# Ranking minibinder variants against a Fusobacterium SMI1/KNR4 family protein

Target, an SMI1/KNR4 family protein from Fusobacterium: MEIKIIKEKLEKLIKLDKDFSIFGSSSHEYIINPKLTEEEIQNFEEKNQITLPDEYREYLKNIGNGGAGPFYGLLELEDNDNNLMDLSMEFPYTYDKPLKLFEVYETMDEMDDENEEEQEQFLNEIYEKSVRGIIFLTHEGCGMYSVLVVKGEEYGNVWYFDFANDAGVYPLTSEKTGKSMRFFEWMELWIDKSLACVEKGEEELKGYAFYIKDIGEE

Starting minibinder: GKEEIRREVKGQLNIIEARFPGYMVEVSLLQLKIQFLLRRLASSDDVAGIVAKIQKLMDDFIAKYS

All structures and binding effects below were computed rather than measured, so treat them as informed guesses.

## Round 1: E17T, S28W and F36Y

The predicted effect of E17T, S28W and F36Y on binding was negative. On binder helix 1, T17 lost the glutamate's hydrogen bonds to target H139 and Y145. On helix 2, W28 traded serine's contact with target Y127 for V131, F136, Y145, F161 and F163, while Y36 added a hydrogen bond to target D109. Binder K33, Q35 and R40 also lost hydrogen bonds, so the polar losses may have outweighed the new packing. The starting design remained the parent sequence.

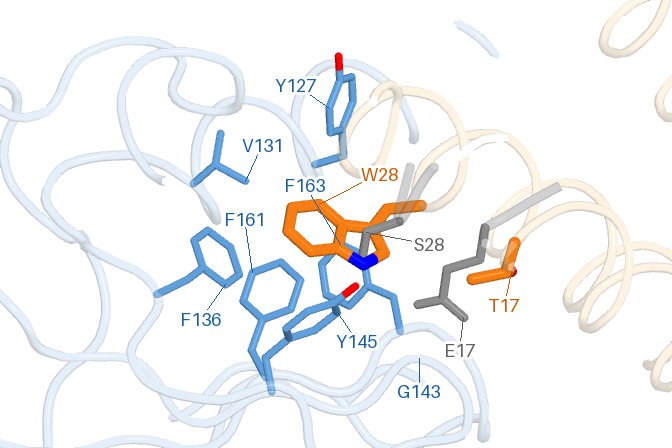
S28W and E17T, with old side chains gray, new ones orange, and target residues including Y127, F136 and Y145 blue. These views use one predicted model apiece and draw its polar contacts as dashes; the discussion ignores those that don't recur across predictions.

## Round 2: Q35A

Introduced into the parent sequence, Q35A produced a predicted gain in binding and was carried forward. The helix 2 glutamine had rested against target A164 and hydrogen-bonded to D166, whereas alanine only grazed target Y105, F163 and D166. Meanwhile, binder N14 and E17 gained contacts with target C142. The smaller, helix-friendly side chain may have let the binder settle better.

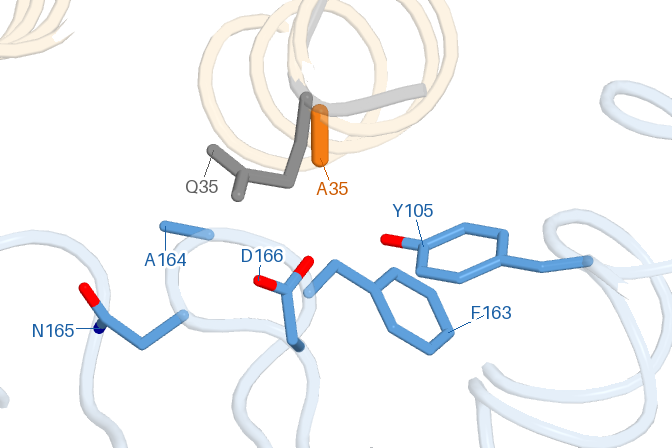
Q35A beside target Y105, F163, A164 and D166.

## Round 3: K10V, L32V and K53H

The complex bearing K10V, L32V and K53H was predicted to be looser than the parent's. V10 on helix 1 lost hydrogen bonds to target N165 and the A164 backbone, and H53 on helix 3 lost the salt bridge to target E116. In the middle of helix 2, V32 still met target L123, Y127 and F163 but no longer reached L101. Any of these losses could have contributed.

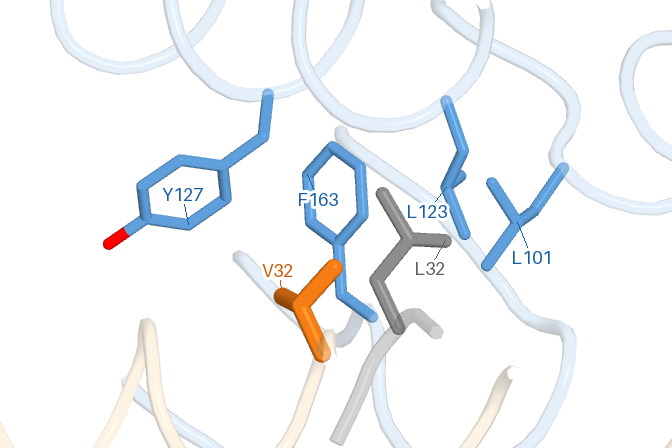
L32V among target L101, L123, Y127 and F163.

## Round 4: K10R, L32R and F36L

Judged against the parent sequence, K10R, L32R and F36L conferred greatly diminished predicted binding. R10 merely brushed target N165, and L36 lost the phenylalanine's contact with target Y105. R32 hydrogen-bonded to target N124 but gave up L101. Placing its charge against the largely nonpolar target L123, Y127 and F163 was plausibly costly, although that mutation was not tested alone.

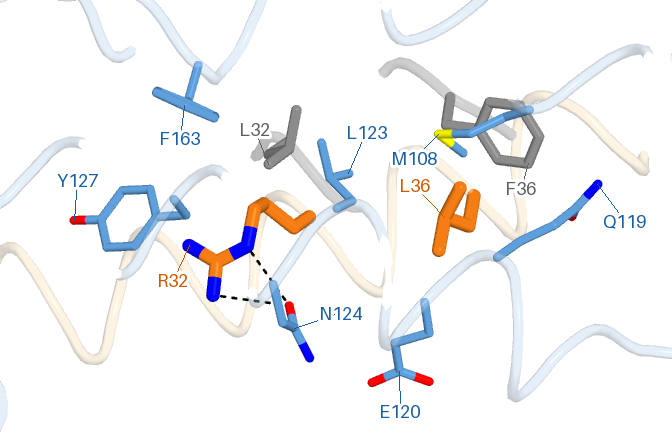
L32R and F36L with target M108, L123, N124, Y127 and F163.

## Round 5: N14Y, L32H and A35I

For N14Y, L32H and A35I, the computed binding verdict was strongly unfavorable. The variant could not be placed reliably on the target, leaving its contacts unknown. In the parent, binder N14 lay against target C142, L32 filled a hydrophobic pocket, and A35 sat near target F163. Extra bulk at 14 or 35, or a polar ring at 32, might have spoiled the fit.

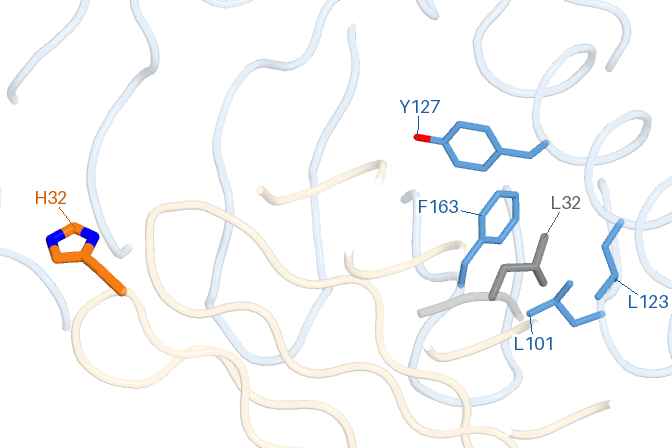
L32H laid onto the parent's pose, with target L101, L123, Y127 and F163.

## Round 6: L32F

L32F was predicted to favor complex formation and joined the parent sequence. Phenylalanine kept leucine's contacts with target L101, L123, Y127 and F163 and extended to Y105 and I126. Binder N14 slipped away from target C142, but fuller occupation of this aromatic-rich pocket apparently mattered more.

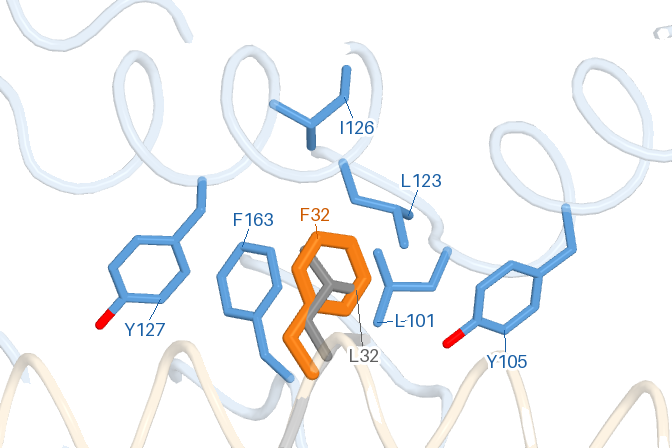
L32F among target L101, Y105, L123, I126, Y127 and F163.

## Round 7: F32V

The modelled effect of F32V on binding was strongly negative. Valine retained target L123, Y127 and F163 but lost L101, Y105 and I126, and neighboring binder K33 lost its polar links to target E120 and N124. A short, beta-branched side chain probably left the pocket underfilled.

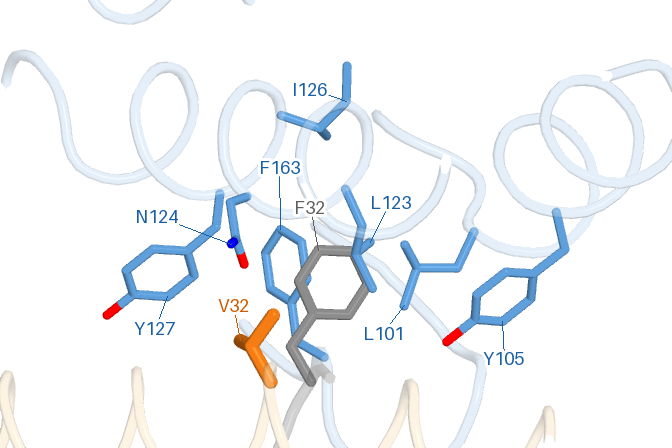
F32V with target L101, Y105, L123, I126, Y127 and F163.

## Round 8: N14T

Placed in the parent sequence, N14T produced no net change in predicted binding and was not kept. By then the helix 1 asparagine only skimmed target C142, and threonine made no lasting contact, so little seemed to be at stake.

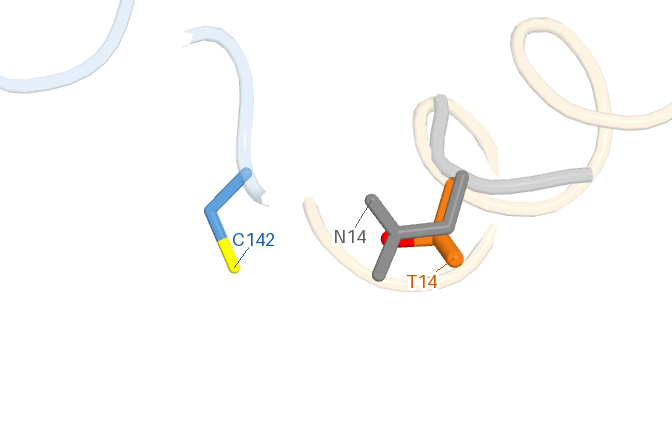
N14T near target C142.

## Round 9: S28V

The complex bearing S28V was expected to be about as tight as the parent's. Valine could not reproduce serine's hydrogen bond to target Y127, but it stayed against that ring and also reached Y145. Nonpolar packing may have offset the lost bond. The parent sequence kept serine.

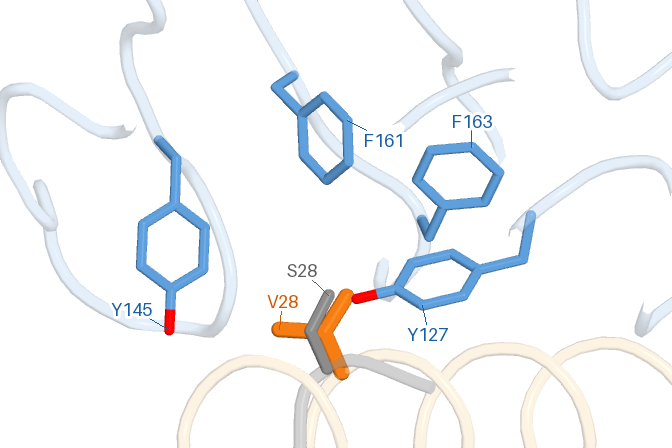
S28V beside target Y127, Y145, F161 and F163.

## Round 10: R40L

Compared with the parent sequence, R40L conferred no real change in predicted binding. Arginine, late in helix 2, had hydrogen-bonded to target Q119, while leucine found no stable partner. That bond appeared dispensable, though arginine stayed.

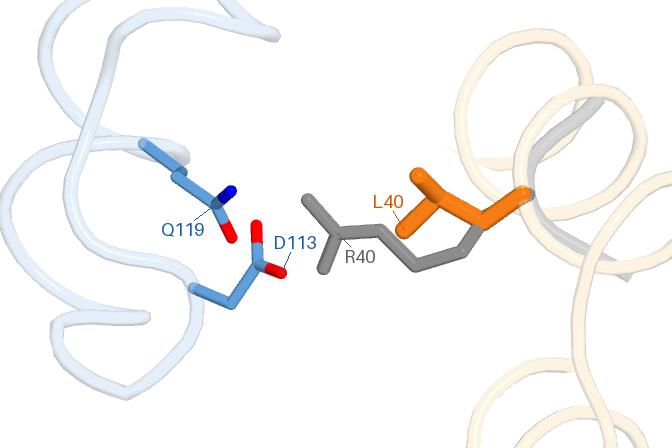
R40L near target D113 and Q119.

## Round 11: Q31G

For Q31G, the predicted binding verdict was unfavorable. Glutamine had leaned on target A164, whereas glycine made only glancing contact with target F163 and A164. Glycine also tends to destabilize helices, so the cost may have come from both lost packing and a floppier helix 2.

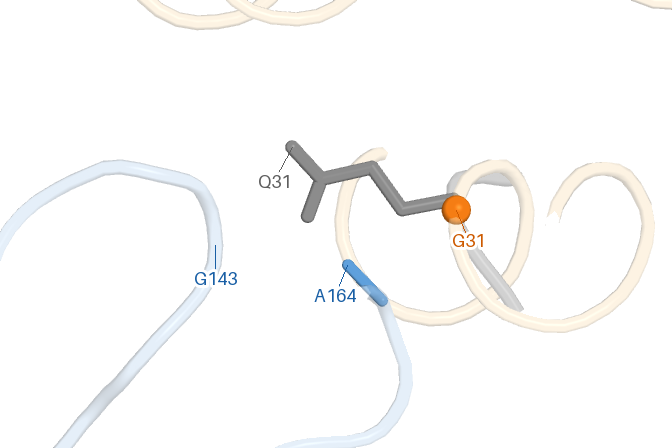
Q31G near target G143 and A164.

## Round 12: K10R

K10R was predicted to leave complex formation unaffected and was not adopted. Lysine's hydrogen bonds to target N165 and the A164 backbone disappeared, and arginine formed nothing persistent instead. This suggested that the companion mutations were more responsible for the setbacks in rounds 3 and 4.

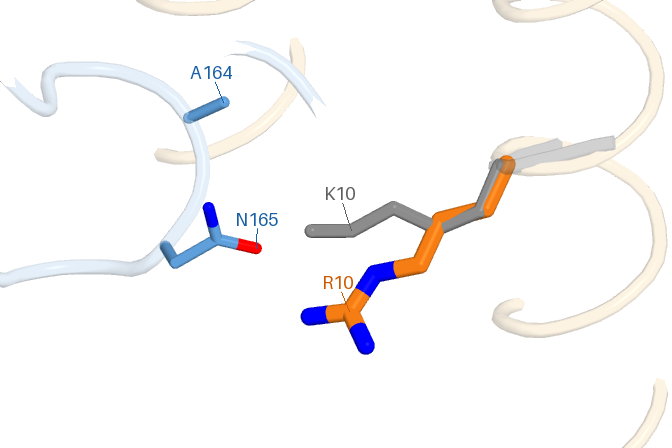
K10R beside target A164 and N165.

## Round 13: R40K

The computed effect of R40K on binding was neutral. Lysine preserved both the positive charge and the hydrogen bond to target Q119, as befits a conservative swap. The parent sequence was unchanged.

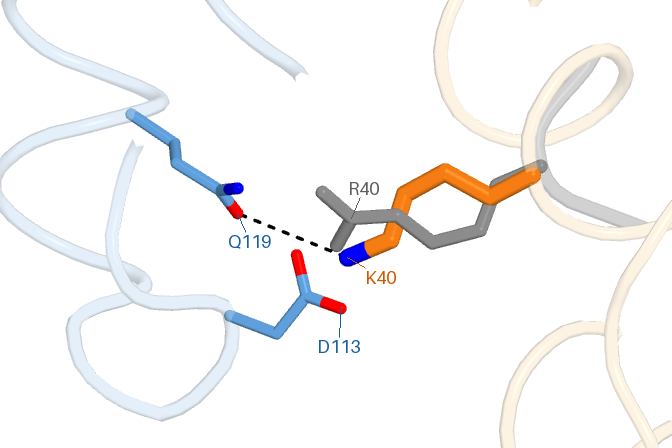
R40K near target D113 and Q119.

## Round 14: I15A, Y23H and R39Y

Introduced together, I15A, Y23H and R39Y produced a predicted gain in binding, and all were carried forward. Binder positions 15, on helix 1, and 23, in the following loop, had no consistent target contact before or after. On helix 2, R39 had touched target Y105 and formed a salt bridge with D109. Y39 lay against target F102, Y105 and D109 and hydrogen-bonded to D109, although binder F32 lost contact with target Y105.

Tyrosine's ring and hydroxyl plausibly suited this mixed aromatic and acidic patch. Indirect effects of the other two mutations could not be excluded, however.

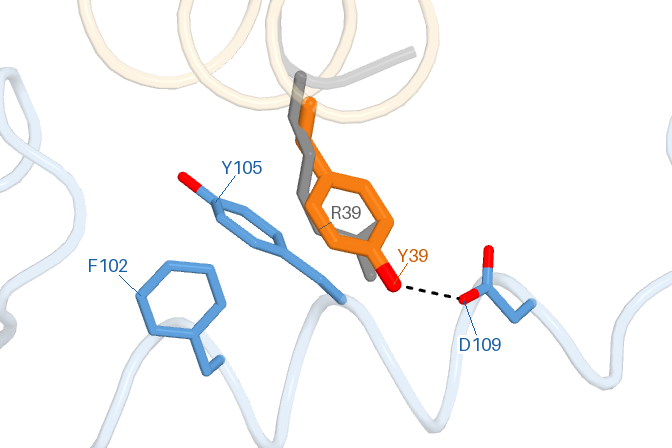
R39Y with target F102, Y105 and D109.

## Round 15: F32I

The complex bearing F32I was modelled as looser than the parent's. Isoleucine held on to target L123, Y127 and F163 but missed L101 and I126, and contacts along binder helix 1 shifted. As with valine, hydrophobicity seemed insufficient without the ring's reach.

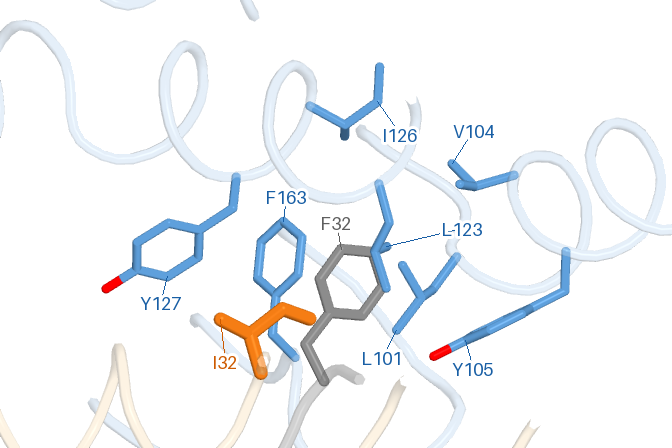
F32I among target L101, L123, I126, Y127 and F163.

## Round 16: A63E

Judged against the parent sequence, A63E conferred no change in expected binding and was left out. Neither side chain engaged the target from this spot on helix 3, which probably explained why the added charge was tolerated.

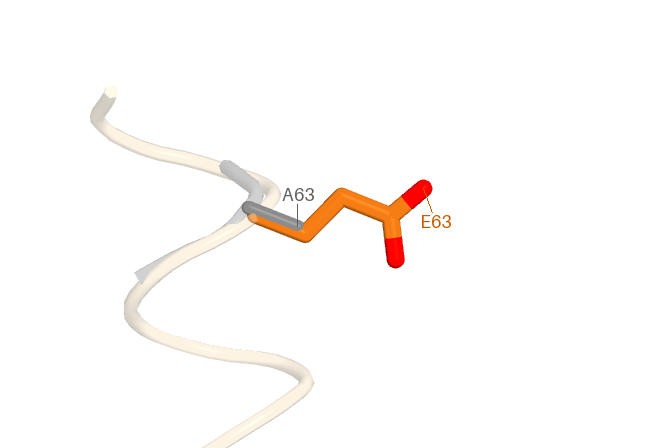
A63E, with no target residue close enough to be drawn.

## Round 17: L29V, A35D and R40V

For L29V, A35D and R40V, the predicted binding verdict was strongly unfavorable. No trustworthy bound arrangement emerged, so only the parent's contacts offered clues. Binder L29 had rested on target Y127, and R40 had by then formed a salt bridge with target D113 and a hydrogen bond to the M108 backbone. Valines might have forfeited these, while D35 might have been repelled by target D166.

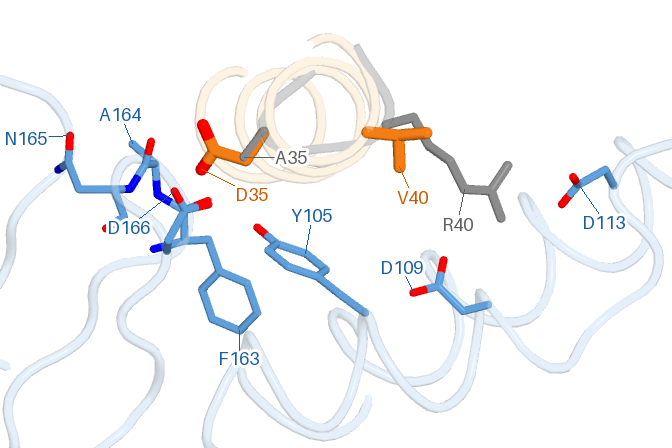
R40V and A35D laid onto the parent's pose, with target Y105, D113, F163 and D166.

## The best design and what this target wants

The best design was the round 14 variant, carrying I15A, Y23H, L32F, Q35A and R39Y. It ranked far above the start in predicted binding, with a confidently modelled interface.

Final sequence: GKEEIRREVKGQLNAIEARFPGHMVEVSLLQFKIAFLLYRLASSDDVAGIVAKIQKLMDDFIAKYS

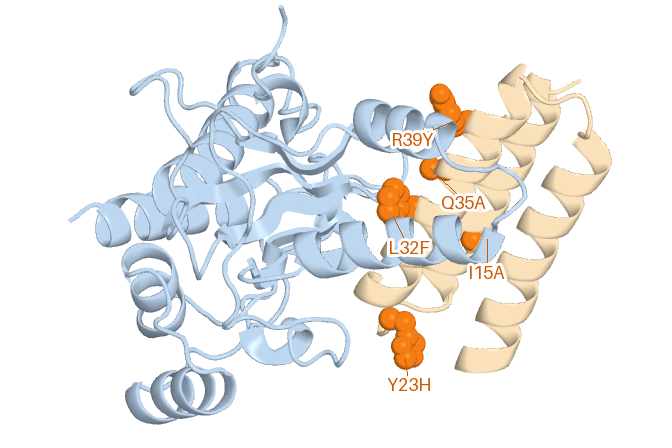
The whole final complex, with the target pale blue, the binder pale orange and side chains that differ from the start as orange spheres.

The predictions favored an interface carried mainly by binder helix 2. The clearest preference was phenylalanine at 32, filling the pocket of target L101, L123, I126, Y127 and F163. Small alanine beat glutamine at 35, and glutamine beat glycine at 31. Tyrosine at 39 appeared to suit target F102, Y105 and D109, though it was only tested in combination.

Binder M24, V25, L29 and F36 supplied further hydrophobic packing. Around them, binder E17 hydrogen-bonded to target H139, and binder R6, K33 and K53 paired with target D166, E120 and E116, respectively. None of these was mutated alone, so their individual importance remained uncertain. Binder positions 10, 14, 28, 40 and 63 tolerated the single mutations tried.

The predictions argued against beta-branched residues at 32 and glycine at 31. More tentatively, because the evidence came from combined mutations, they also disfavored polar or charged residues at 32 and bulky or acidic ones at 35.